Researcher: The binder covers a surface of strands, loops and a helix on a DUF6440 domain-containing protein from Peptoniphilus.

The target is: MFKDKDDKRFIKIFKERAFTESMEILLDTETGVNYLYVGAGYGMGITPLLGPDGKVVVSSQREIENYKERM

The starting minibinder, 81 residues long, is: DELAKKFIRRAIKLLKQGPPSETIKKIIDFLFDAQLYLDKLEEVEEEGEEEDEEELDDLDDEAYDAFFAKLAKFDAWLAQQ

The predicted pose of the binder on its target:
């Protein structure tokens, strides 16, 4: 019963590709937390995606399942 | 496809403006659909030399209609914001 290697905990919601930099949004399917990942030639960073109130943008279980169905 | 890319750029610009969290979730939901649509088209184009190009045309009708409906819904929602 060990087939869970293909179950991705973190799914890529979106990736913007630019010449010198990239931006990705990742969804943690265990917690619902969305992450903002920014890559550039000189480095990279990742942070939980925050709303204007400083709180993490969290997707509900239903929203997570909906993403998985569309994949 | 230029239309999809145009709305992706607009969605990213809106995301950078720091909207409320429920608005953020609607924006990233649209970005997900737009990326899926473009990835499907890009995947077929890269592999189309080995596969039948006529299959690309058939997929475009249904995939385009589905994505266009979502795009139109997102655009209308933006007008309310």

Modeller: The structures and every shift in binding here are computed predictions, unconfirmed by measurement. Each design is built on and compared with the baseline, the best so far, and its changes carry forward only if it becomes the new baseline.

Researcher: Do F7L, R10K, I28L and D52G improve complementarity with the target?

Modeller: Yes, predicted binding improves, and this becomes the baseline. In the binder's second helix, I28 rests against target I25, while L28 also reaches target I13, perhaps because leucine branches farther from the backbone. The other changed residues make no steady contact. Binder K16 gains a salt bridge to target E16 and packing with target M23, and binder Q35 meets target K12. No single change can take the credit.

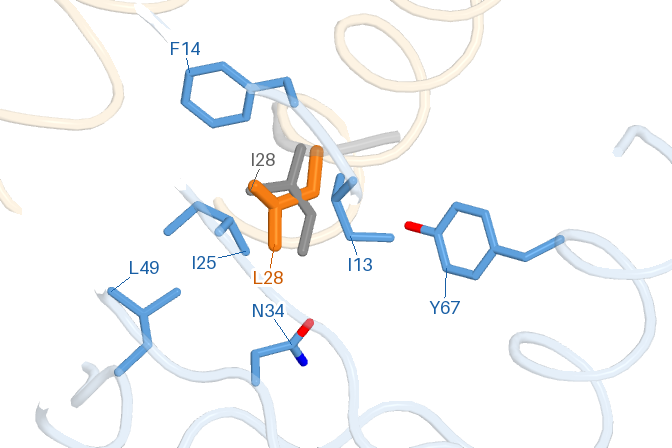
I28L near target I13 and I25, with the old side chain gray, the new one orange and target residues blue. Each close-up shows one of several predicted models, with close polar atoms joined by dashes; the discussion ignores those that don't recur across predictions.

Researcher: What's the effect of L15M, P20A, F32Y and D33A?

Modeller: Negative, strongly so, in the prediction. No reliable pose emerges. In the baseline, binder F32 nestles among target I13, Y67, R70 and M71, and binder D33 pairs with that arginine; L15 and P20 offer little contact. Adding a hydroxyl and removing a charge may both disturb this patch.

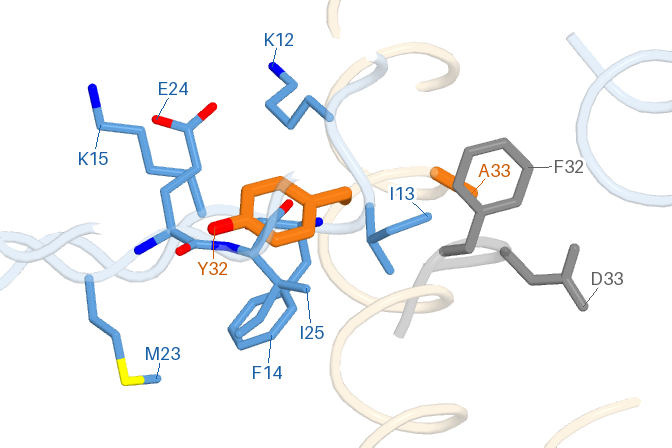
F32Y and D33A overlaid on the baseline pose, with target K12, I13 and F14.

Researcher: Does the binder bind better with D60E and A69I?

Modeller: Yes, it is predicted to bind far better, making this the new baseline. Both positions lie in the third helix, without steady target contact before or after. Binder D29 gains a backbone hydrogen bond to target R70, but the contacts don't explain so large a gain.

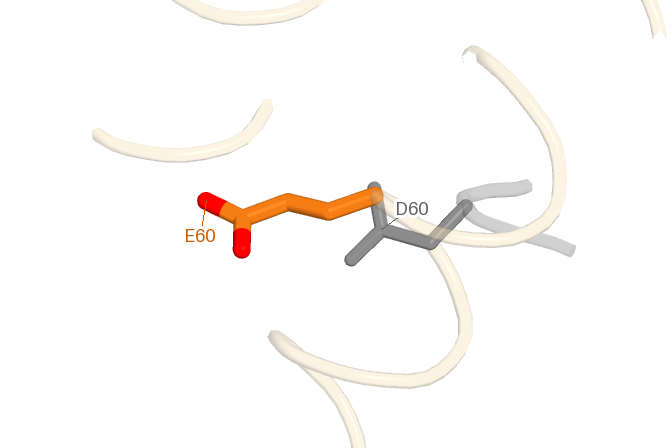
D60E, with no target residue near enough to draw.

Researcher: Do K25Q and D33S improve the fit at the interface?

Modeller: No, predicted binding worsens sharply, and the binder's placement is uncertain. Its K25, in the second helix, normally lies against target V57, hydrogen-bonds to the backbone of target V58 and pairs with target E63. Neutral replacements can keep neither that salt bridge nor the one from D33 to target R70, which may explain the loss.

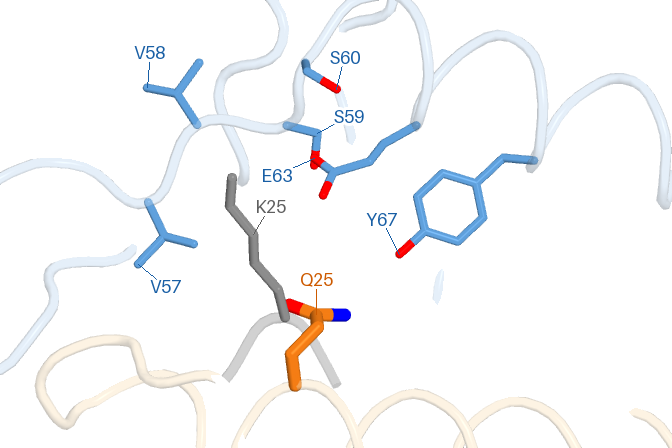
K25Q overlaid on the baseline pose, near target V57, V58 and E63.

Researcher: What do K16Y, P20R, D29G and L38F do to binding?

Modeller: Harm, with a large predicted loss. Y16 packs against target M23 and L36 but gives up the salt bridge to target E16. G29 loses its bonds to target R70, and glycine may loosen the helix. R20 settles against target P52, while F38 has no steady contact. Binder D39 also loses its salt bridge to target K12, so added packing seems a poor trade for charge pairs.

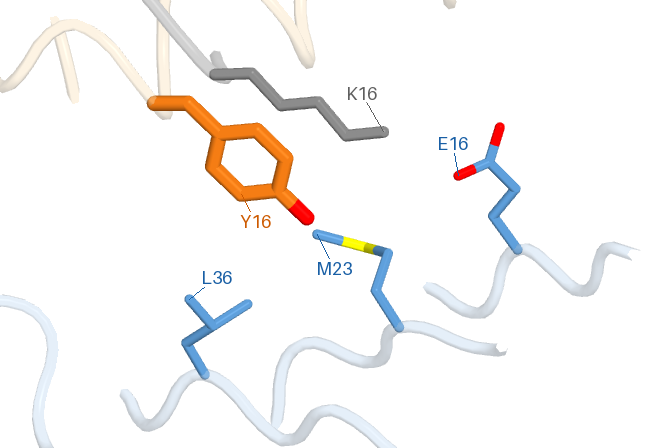
K16Y beside target E16, M23 and L36.

Researcher: Is binding better with I12R, K16Y, P20W and Q35N?

Modeller: No, it is predicted to be far worse. The pose shifts, and first-helix positions 8 and 12 both lose target F14. Q35 lies along target K12, I13 and F14 and hydrogen-bonds to the backbone of target K15; the shorter N35 merely packs against that lysine. Y16 swaps a salt bridge for a hydrogen bond. W20 reaches target L49, P52 and V57, apparently without compensating.

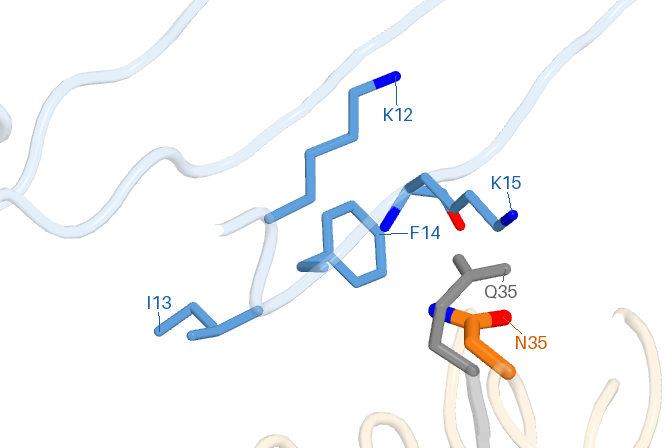
Q35N beside target K12, I13, F14 and K15.

Researcher: Do I8V, I12R, S21Y and Q35V improve complementarity?

Modeller: No, modelled binding worsens greatly, with no dependable pose. Binder I8, I12 and Q35 all meet target F14 in the baseline, while S21 only grazes a loop. The changes may uncover that ring, and valine's side chain cannot replace glutamine's hydrogen bond.

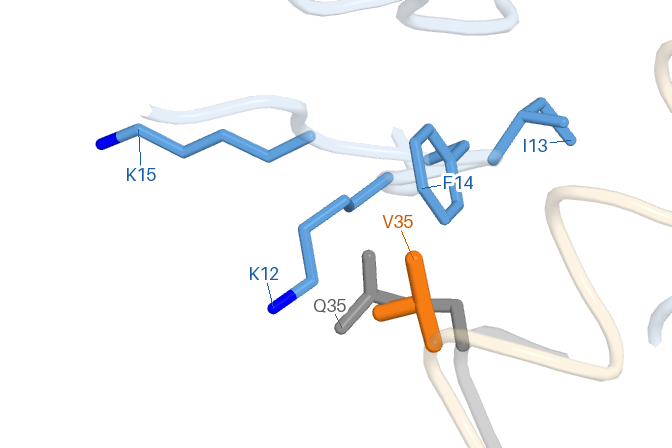
Q35V overlaid on the baseline pose, near target F14 and K15.

Researcher: What's the effect of K16M and I24M?

Modeller: Negative: predicted binding is worse. M24 extends beyond isoleucine's contact with target V57 to target L49 and L50. M16 keeps target M23 but cannot form the salt bridge to target E16, and binder D29 loses its backbone hydrogen bond. Those polar losses may outweigh the extra packing.

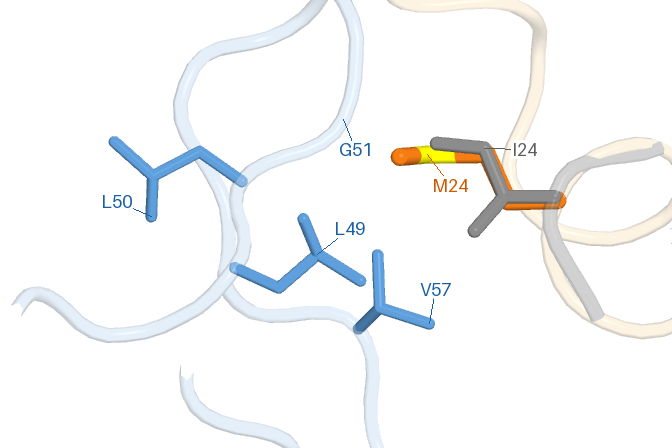
I24M beside target L49, L50 and V57.

Researcher: Does the binder hold the target better with S21Y and F32M?

Modeller: No, far worse in the prediction. Y21 gains packing with target V57 and a hydrogen bond to the backbone of target V58. M32 keeps target I13, Y67 and M71 but loses R70, and binder K16 leaves target M23. A flexible chain may fill this site less well than a flat ring.

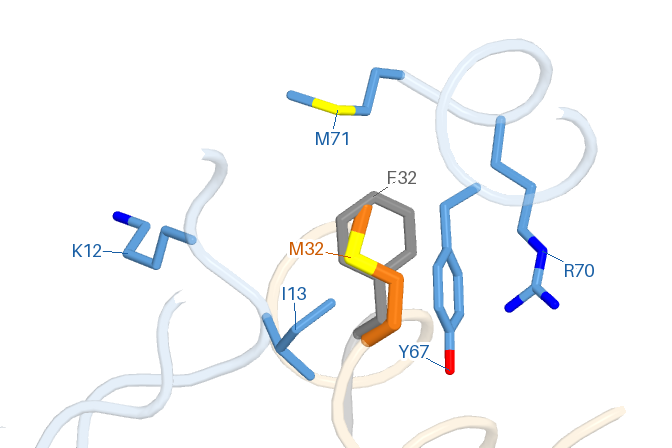
F32M among target I13, Y67, R70 and M71.

Researcher: Do K25H and F32V make the surfaces fit better?

Modeller: No, computed binding falls steeply. H25 hydrogen-bonds to target E63 but loses lysine's salt bridge and its hold on target V57 and V58. The smaller V32 no longer reaches target M71, and binder Q35 and D39 lose target K12. Both replacements may be too short.

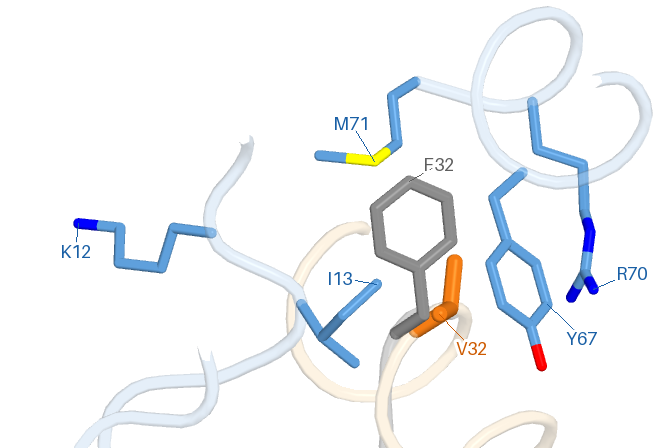
F32V among target I13, Y67, R70 and M71.

Researcher: What's the effect of K25Q, L28P, L36H and D39E?

Modeller: Negative, heavily so by prediction, and the pose is unresolved. All sit in the second helix. Proline probably distorts it where L28 meets target I13 and I25. K25's charge also goes, while the other changes alter residues that engage target R70 and K12.

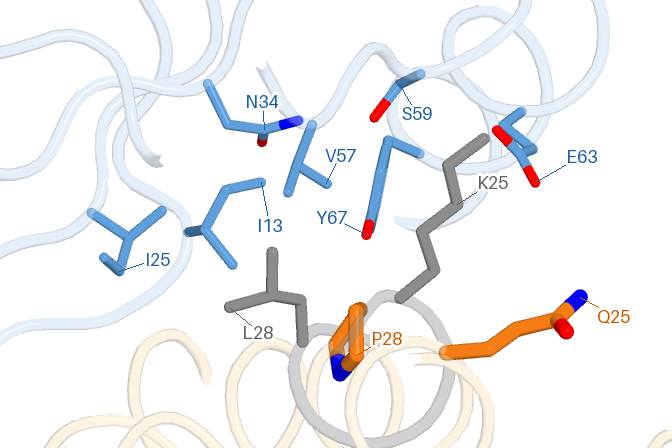
K25Q and L28P overlaid on the baseline pose, near target I13, I25 and E63.

Researcher: Does it bind better with I8L, I12L, D29E and F32H?

Modeller: No, it is expected to bind far worse, and has no trustworthy placement. The leucines reshape the side chains covering target F14, glutamate lengthens a partner of target R70, and histidine puts a polar ring in F32's largely hydrophobic site. Any of these could contribute.

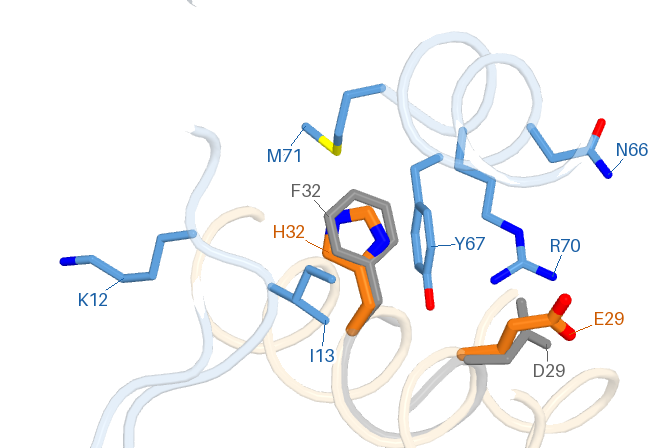
F32H and D29E with target I13, Y67 and R70.

Researcher: Do I12H, P19L, S21D and F32W improve complementarity?

Modeller: No, predicted binding worsens greatly, leaving no clear pose. Binder P19 and S21 only brush the loop around target P52. Tryptophan may be too bulky for F32's site, and histidine may suit target F14 less well than I12 does.

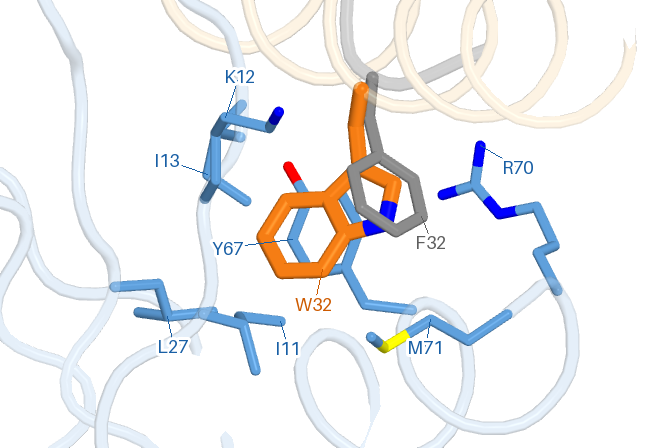
F32W overlaid on the baseline pose, near target I13, Y67 and M71.

Researcher: What's the effect of D29E and F32V?

Modeller: Negative, by a wide predicted margin, with no settled pose. Binder D29 and F32 both engage target R70 in the baseline. Glutamate keeps the charge, so its extra length, the missing ring or both may be responsible.

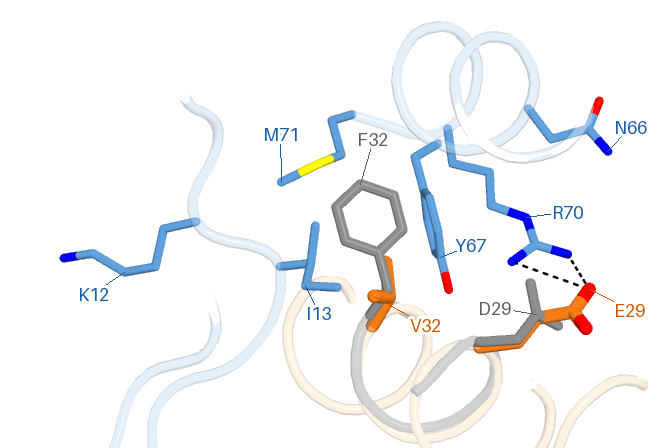
F32V and D29E with target Y67, R70 and M71.

Researcher: Is the target bound better with K25D, F32L, L38F and D39N?

Modeller: No, far worse as modelled, and the new contacts are uncertain. D25 would put an acid near target E63, N39 cannot form the salt bridge to target K12, and L32 lacks the aromatic face. Binder L38 only skims target F14 to begin with.

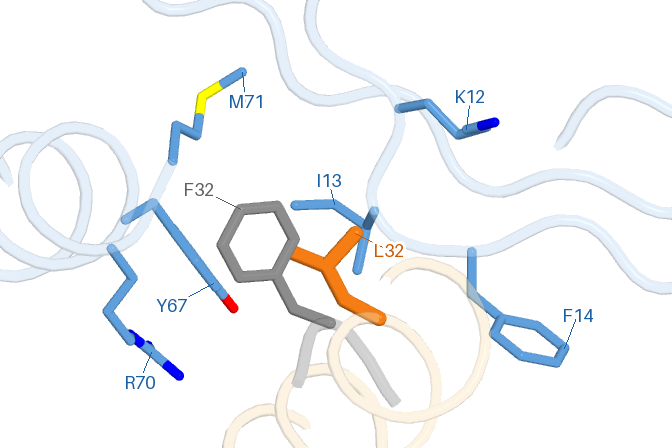
F32L overlaid on the baseline pose, near target I13, Y67 and M71.

Researcher: Do K16E, F32N, D33A and D39E improve the interface match?

Modeller: No, predicted binding drops sharply, without a reliable pose. The reversed charge at binder position 16 probably repels target E16. Alanine removes a salt bridge to target R70, and small, polar asparagine seems ill suited to replace F32's packing.

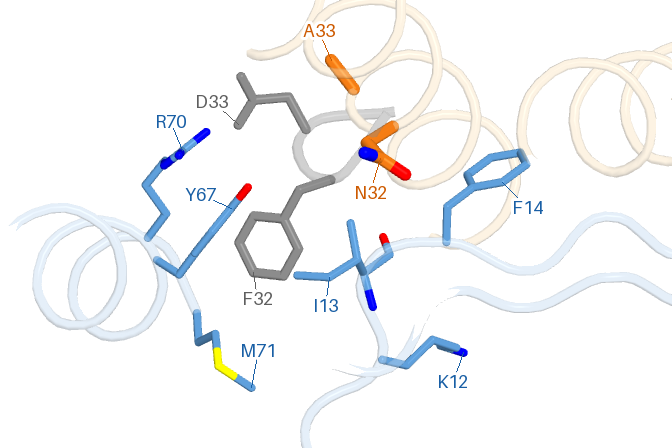
F32N and D33A overlaid on the baseline pose, near target I13, Y67 and R70.

Researcher: And the effect of K25Q and L31F?

Modeller: Negative, with a large computed loss and no firm placement. Glutamine again removes the charge facing target E63. However, binder L31 lies against target F14, where a larger ring might crowd, so the blame cannot be assigned.

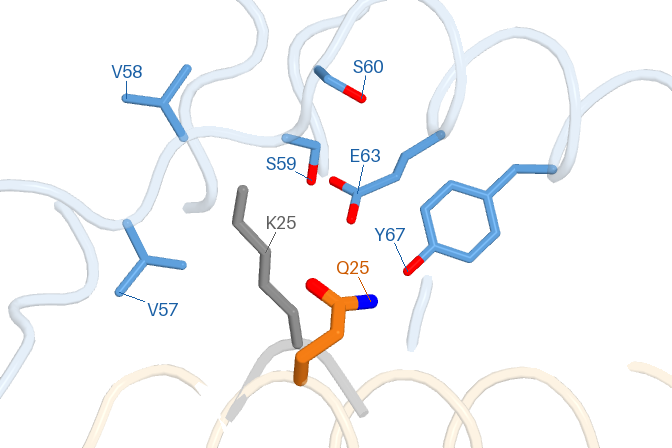
K25Q with target V57, V58 and E63.

Researcher: Does the binder do better with I8L, P19I, S21A and F32Y?

Modeller: No, predicted binding is far worse, and the pose is undetermined. P19 and S21 have little contact to lose, whereas I8 meets target F14. Both tyrosine designs at position 32 fare badly, suggesting the hydroxyl is unwelcome, though neither isolates it.

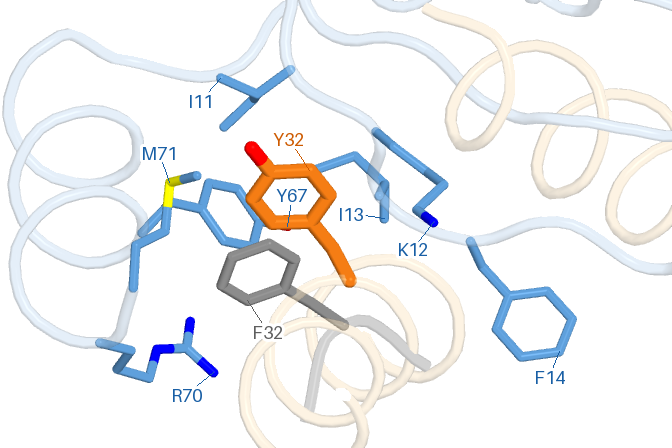
F32Y overlaid on the baseline pose, near target I13, Y67 and R70.

Researcher: Do K16N, P19V, F32R and L36Q improve complementarity?

Modeller: No, modelled binding worsens severely, with no convincing pose. Binder F32 and L36 normally rest against target R70, which an arginine would likely repel. N16 also gives up the charge that pairs with target E16.

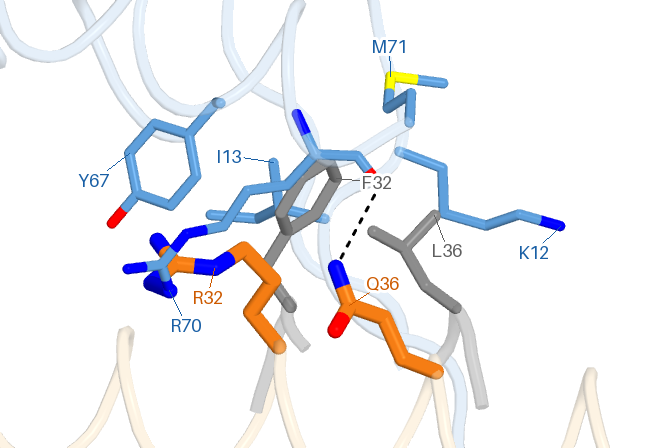
F32R and L36Q with target Y67, R70 and M71.

Researcher: Which design is best overall?

Modeller: The one carrying F7L, R10K, I28L, D52G, D60E and A69I. It is predicted to bind far better than the start, with a confidently modelled interface.

Its sequence is: DELAKKLIRKAIKLLKQGPPSETIKKILDFLFDAQLYLDKLEEVEEEGEEEGEEELDDLEDEAYDAFFIKLAKFDAWLAQQ

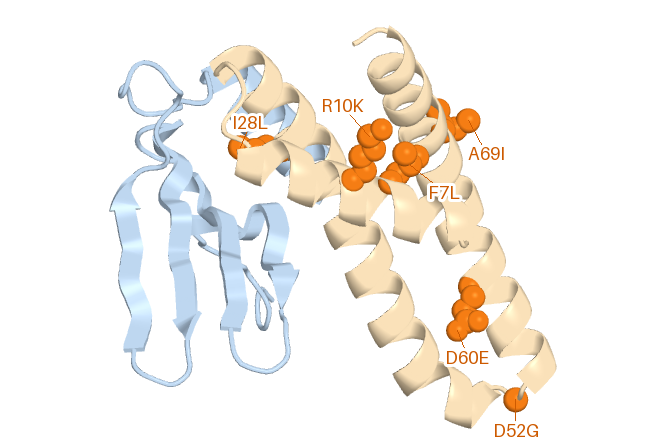
The final complex, with the target pale blue, the binder pale orange and side chains that differ from the start as orange spheres.

Researcher: What does this target want from a binder?

Modeller: The predictions favor a hydrophobic center edged by matched charges. Binder I8, I12 and L31 cover target F14, binder L28 meets target I13 and I25, and binder I24 meets target V57. F32 fits among target I13, Y67, R70 and M71, while Q35's amide reaches the target backbone. Around them, binder lysines 16 and 25 face target E16 and E63, binder aspartates 29 and 33 face target R70, and binder D39 faces target K12.

The changes come in groups, so each preference is an inference. Still, the predictions favor keeping E60 and I69 despite their lack of steady contact. They argue against replacing F32, shortening Q35, putting proline or glycine in the second helix, or trading salt bridges for extra packing.